Nanobody design against a KTSC domain-containing protein

The target is a KTSC domain-containing protein from Candidatus Berkelbacteria.

Target sequence: MEETKQEVGERIRVLASFAPHKILIHFFNWRNRNYRVDTANLFHIEKSNNRSFYHFAVSAAGNDYQIVFNPTTLEWYLRDIVNR

Starting nanobody, numbered sequentially along the chain: QVQLQESGGGLVQAGGSLKLSCTASGLTSNNYAMGWFRQIARKKREFVASIFWEYGGTNYLDSVKGRFIISRDDAKNTLYLQMNSLKPEDTAVYYCAAETRGGPVDLPEYYDYWGQGTQVTVSS

All structures and binding changes described here are computed predictions, with none measured in the lab.

The first step is F52N, in CDR2 of the binder, where the phenylalanine rests against target F27 and R36. Placed in the starting design, F52N shifts predicted binding unfavorably. The variant cannot be positioned reliably on the target, so its contacts are unknown. Asparagine may be too short to cover the surface that the ring reaches. The starting design remains the incumbent, meaning the best design so far.

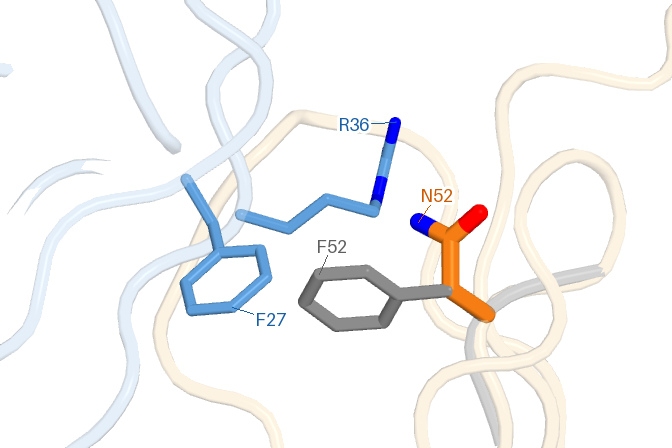
F52N overlaid on the earlier design's pose near target F27 and R36, with the old side chain gray, the new one orange and target residues blue. Here and below, any dashes link polar atoms that lie close in one sampled model; the text follows the consensus of the predictions, so the two can differ.

Next is N31F, in CDR1. Binder N31 hydrogen-bonds to target R36 and to the backbone of target D38. The N31F variant is predicted to bind less avidly than the incumbent, and is dropped. No dependable pose emerges. A phenyl ring cannot supply the amide's hydrogen bonds, and is probably a poor match for this charged patch.

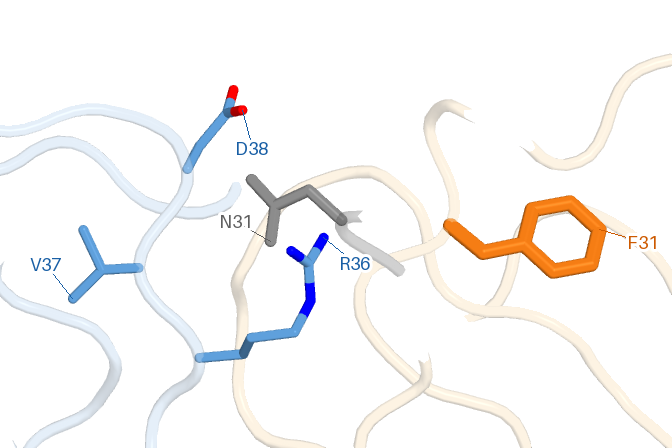
N31F overlaid on the earlier design's pose beside target R36, V37 and D38.

Y32F/G57I changes two loops together. Binder Y32, in CDR1, only grazes target R36, and G57, in CDR2, has no consistent contact with the target. The predicted call is greatly enhanced binding, and the pair enters the incumbent. F32 still just grazes R36, while I57 settles against target L15, H26 and F27. Elsewhere, binder V105 picks up target F27, and binder N31 gains a hydrogen bond to D38 while losing its backbone bond to R36. Covering a largely hydrophobic patch with isoleucine is a plausible source of the gain, but neither replacement is tested alone, so the credit belongs to the pair.

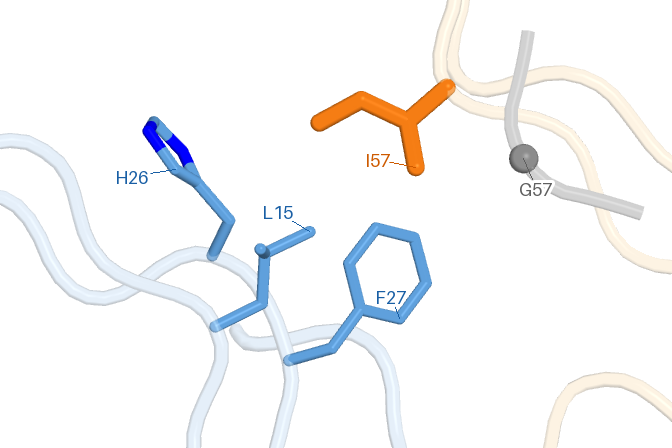
G57I with target L15, H26 and F27.

In Y55A/L107K, the CDR2 tyrosine being replaced lies against target H26, and the CDR3 leucine against target R33. The pair seems highly unfavorable to predicted binding and is not kept. A55 no longer holds any contact with the target, and K107 still touches R33 but brings a positive charge close to it. Binder D106 comes to lean on R33, while binder R101 and V105 lose their packing with target A61 and F27, respectively. The missing ring and the charge repulsion could each be costly, and this step cannot separate them.

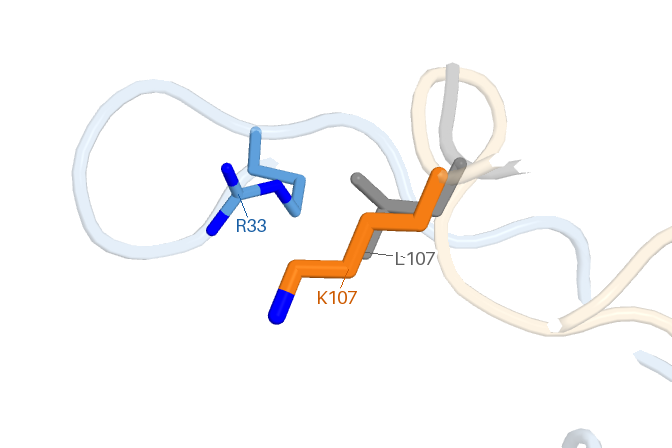
L107K with target R33.

Y55I changes only the tyrosine that lies against target H26. Applied to the incumbent, it is predicted to disfavor binding strongly, so the tyrosine stays. I55 still reaches H26, but binder I57 loses that residue, the hydrogen bond from binder N31 to D38 disappears, and binder R101 no longer nestles against A61. Taken with the alanine variant, this suggests that hydrophobic character alone is not enough at position 55. A flat ring may fit the histidine in a way that also helps seat the other loops.

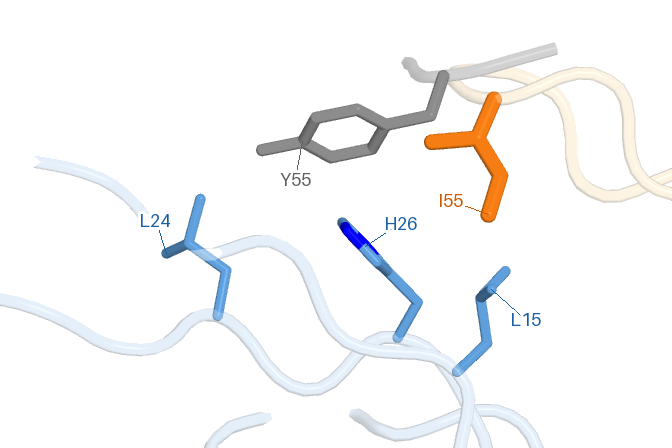
Y55I with target L15, L24 and H26.

G103Y/Y110D alters CDR3 twice. Binder G103 makes a backbone-to-backbone hydrogen bond with target R36, and Y110 covers target A61. Once the pair is introduced, the modelled interaction weakens sharply, and the incumbent stands. The variant has no trustworthy pose. A tyrosine may not fit where the two backbones come so close, and aspartate is a poor partner for an alanine methyl group. Either could account for the loss.

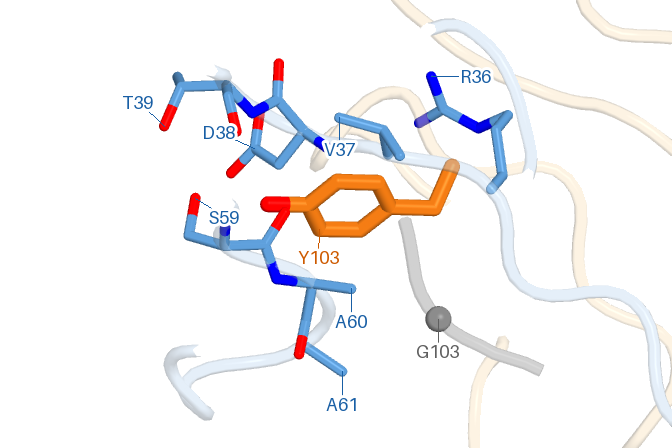
G103Y overlaid on the earlier design's pose, with nearby target residues including R36, D38, A60 and A61.

P104W replaces the CDR3 proline that sits against target R33 and Y35. In the incumbent, it shifts predicted binding far in the unfavorable direction and is set aside. The position of this variant on the target is uncertain. Proline lies between G103 and V105, which both hydrogen-bond to the target's backbone, so its compact, rigid ring probably holds this stretch in a shape that tryptophan does not preserve.

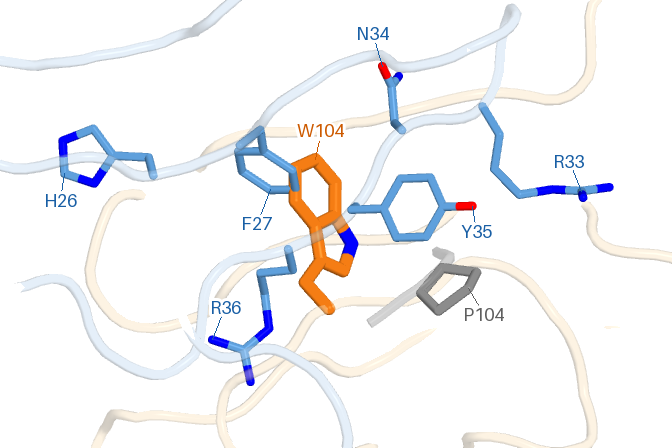
P104W overlaid on the earlier design's pose, with nearby target residues including R33, N34, Y35 and R36.

A33V enlarges a CDR1 residue of the binder that makes only glancing contact with target R36. The variant is expected to bind far less avidly than the incumbent, which keeps its alanine. No reliable pose is found, and so faint a contact does little to explain the result. One possibility is that the branched side chain crowds the neighboring binder residues that surround R36.

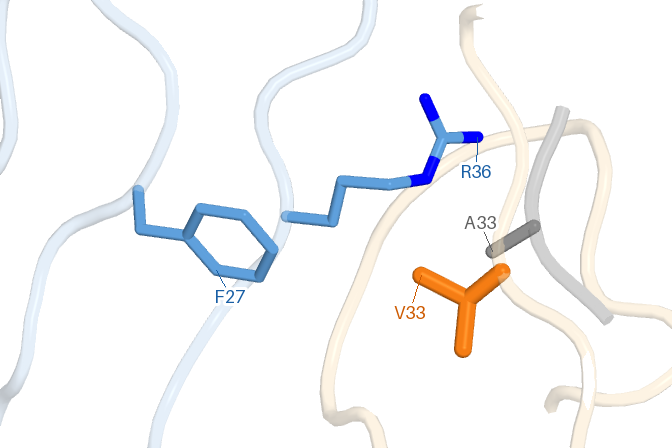
A33V with target F27 and R36.

L107R returns to the binder leucine that rests on target R33, now as a single replacement. The prediction is much reduced binding, and leucine is retained. R107 stays in contact with R33, putting two positive groups side by side, and binder R101 loses its packing with target A61. Repulsion is a likely contributor, as it may be with lysine, along with the loss of a fully nonpolar side chain.

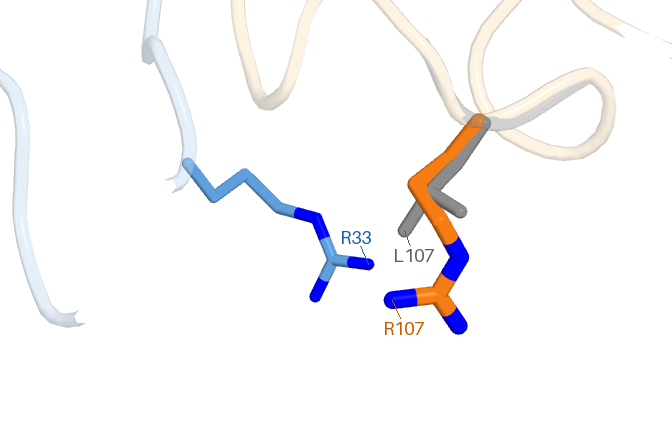
L107R with target R33.

R101W/Y110V changes two CDR3 residues that share target A61. Binder R101 lies against it and forms a backbone-to-backbone hydrogen bond with it, and Y110 also touches it. Together the replacements appear very unfavorable to predicted binding, and neither is adopted. The modelling yields no convincing placement. Tryptophan could in principle keep the backbone bond, so the trouble may be its bulk, the shorter reach of valine, or a change in loop shape.

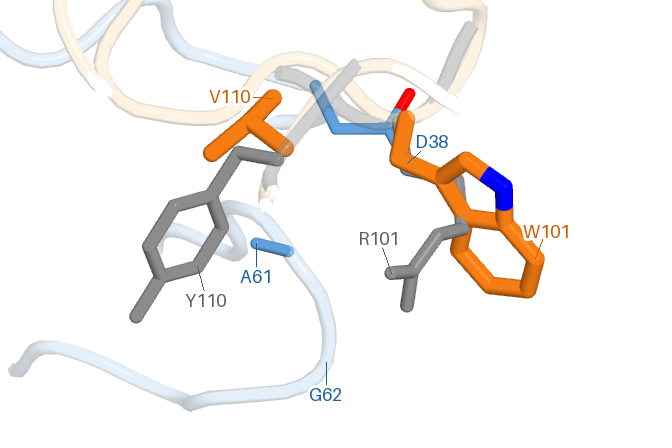
R101W/Y110V overlaid on the earlier design's pose near target D38, A61 and G62.

I57F/D106Q combines a CDR2 replacement with one in CDR3. Binder I57 covers target L15, H26 and F27, and D106 forms a salt bridge with target R33. Applied to the incumbent, the pair heavily disfavors binding in the prediction and is discarded. Its pose is too uncertain to give contacts. Neutral glutamine cannot form the salt bridge, and phenylalanine may be the wrong shape for the space isoleucine fills, but their separate effects are unknown.

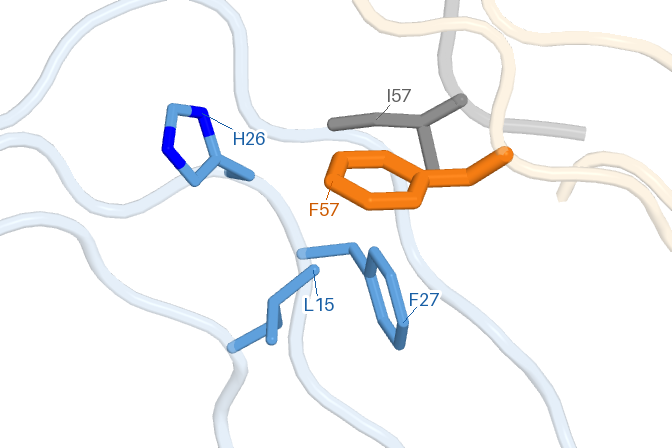
I57F with target L15, H26 and F27.

G103V/L107Q replaces the binder glycine whose backbone bonds to target R36 and the leucine beside target R33. With both introduced, the computed interaction becomes much weaker, so the incumbent is unchanged. Again there is no dependable pose. Both variants that put a side chain at position 103 fare badly, which fits a need for glycine, though each carries a second replacement. Here the polar glutamine at 107 could also be responsible.

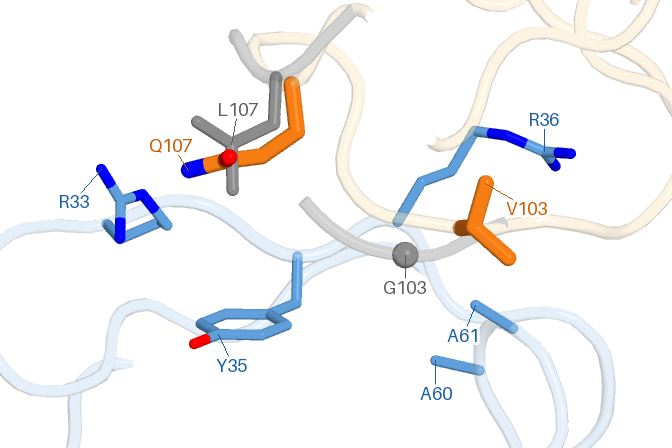
G103V/L107Q overlaid on the earlier design's pose near target R33, Y35, R36, A60 and A61.

L107E puts an acidic residue in place of the binder leucine that lies along target R33. It shifts predicted binding unfavorably, though less severely than L107R, and is not carried forward. E107 keeps the contact with R33 and adds a salt bridge to it, so the contacts alone do not explain the decline. Binder D106 already pairs with that arginine, and a second acid may add too little to repay the cost of shedding water and giving up leucine's nonpolar surface.

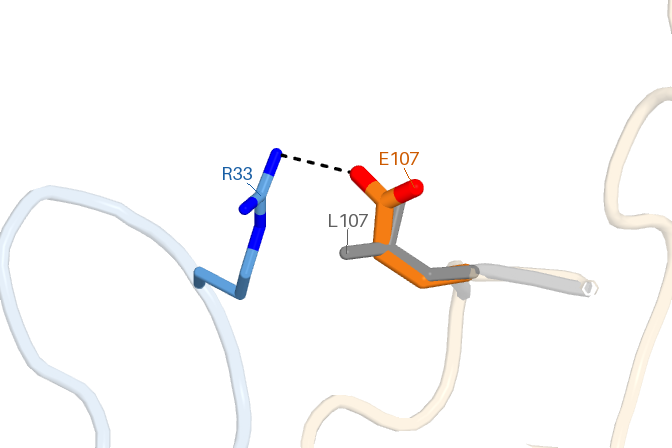
L107E with target R33.

F52Q revisits the CDR2 phenylalanine that rests against target F27 and R36. The variant is predicted to bind more avidly than the incumbent, and takes its place. Q52 touches the same two residues, with no new hydrogen bond evident, so the contacts offer no clear reason for the gain. Glutamine is one methylene longer than asparagine and may keep the necessary reach while offering a polar end near R36. The comparison is imperfect, because F52N is tested without Y32F/G57I.

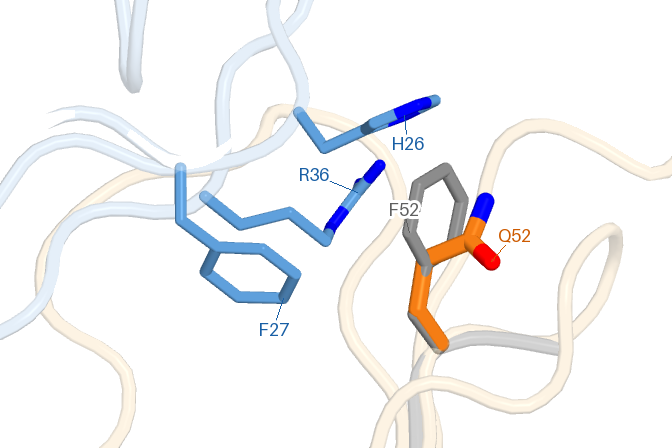
F52Q with target H26, F27 and R36.

P104V puts a small branched residue in place of the binder proline against target R33 and Y35. The predicted call is a steep reduction in binding, and proline stays. The variant cannot be placed with any certainty. Valine is close to proline in size, yet fares badly as tryptophan does, so bulk alone is an unlikely explanation. The ring's shape and its constraint on the backbone are more probably what matters.

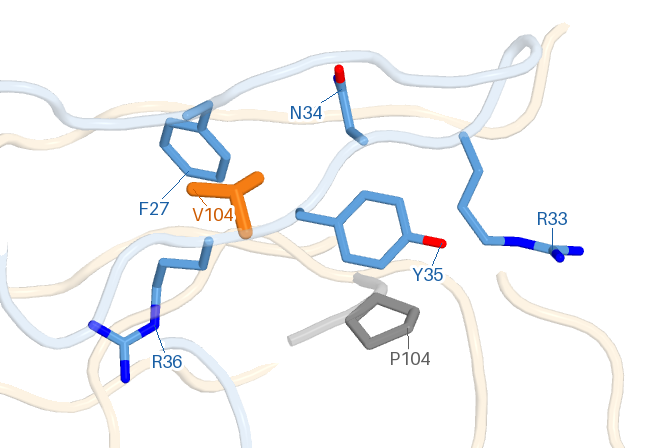
P104V overlaid on the earlier design's pose, with nearby target residues including R33, N34, Y35 and R36.

F32L/G102D changes two binder residues with only light contacts. F32, in CDR1, brushes target R36, and G102, in CDR3, brushes R36, A60 and A61. The pair appears strongly unfavorable to modelled binding and is left out. No reliable pose results, and the old contacts explain little. The aromatic ring may support the binder's own loops, or aspartate may crowd a tight turn and bring a negative charge near target D38.

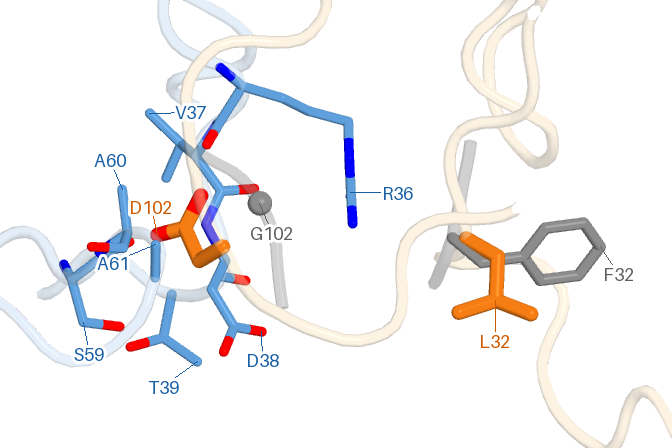
F32L/G102D overlaid on the earlier design's pose, with nearby target residues including R36, D38, A60 and A61.

The best design overall carries Y32F/F52Q/G57I. It is predicted to bind far better than the starting nanobody, and its interface is modelled with confidence.

Final sequence: QVQLQESGGGLVQAGGSLKLSCTASGLTSNNFAMGWFRQIARKKREFVASIQWEYGITNYLDSVKGRFIISRDDAKNTLYLQMNSLKPEDTAVYYCAAETRGGPVDLPEYYDYWGQGTQVTVSS

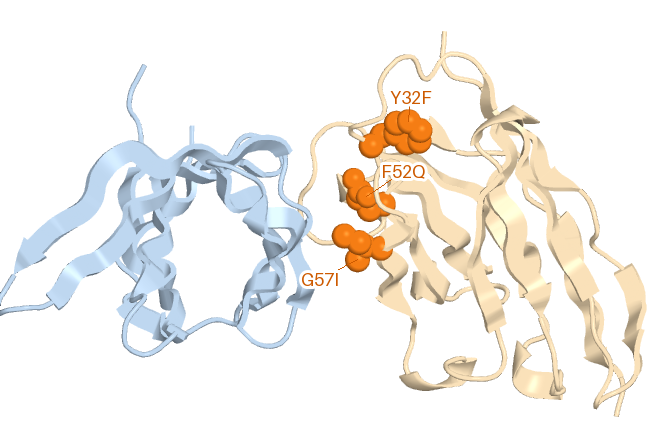
The whole final complex, with the target pale blue, the binder pale orange and the side chains that differ from the start shown as orange spheres.

Against this target, the predictions favor a CDR3 that runs closely along the strand from target R33 to R36. Binder G103 and V105 bond to the backbone of R36 and N34, with a rigid proline at 104 between them. The target's arginines meet acidic partners, binder E99 for R36 and D106 for R33, while binder 107 does best as nonpolar leucine. Binder R101 and Y110 hold target A61, and the amides of binder N31 and N59 supply hydrogen bonds, the former to R36 and D38 and the latter to N34. E99, N59 and V105 are never varied, so their roles rest on the modelled contacts alone.

On the patch formed by target L15, H26 and F27, the favored CDR2 has tyrosine at 55, isoleucine at 57 (introduced together with F32) and glutamine at 52. The predictions argue against a charge at binder 107, especially a positive one, and against phenylalanine at 31, valine at 33, asparagine at 52, and loss of the ring at 55 or 104. Side chains at binder 102 and 103 also look best avoided, although that evidence comes only from paired replacements.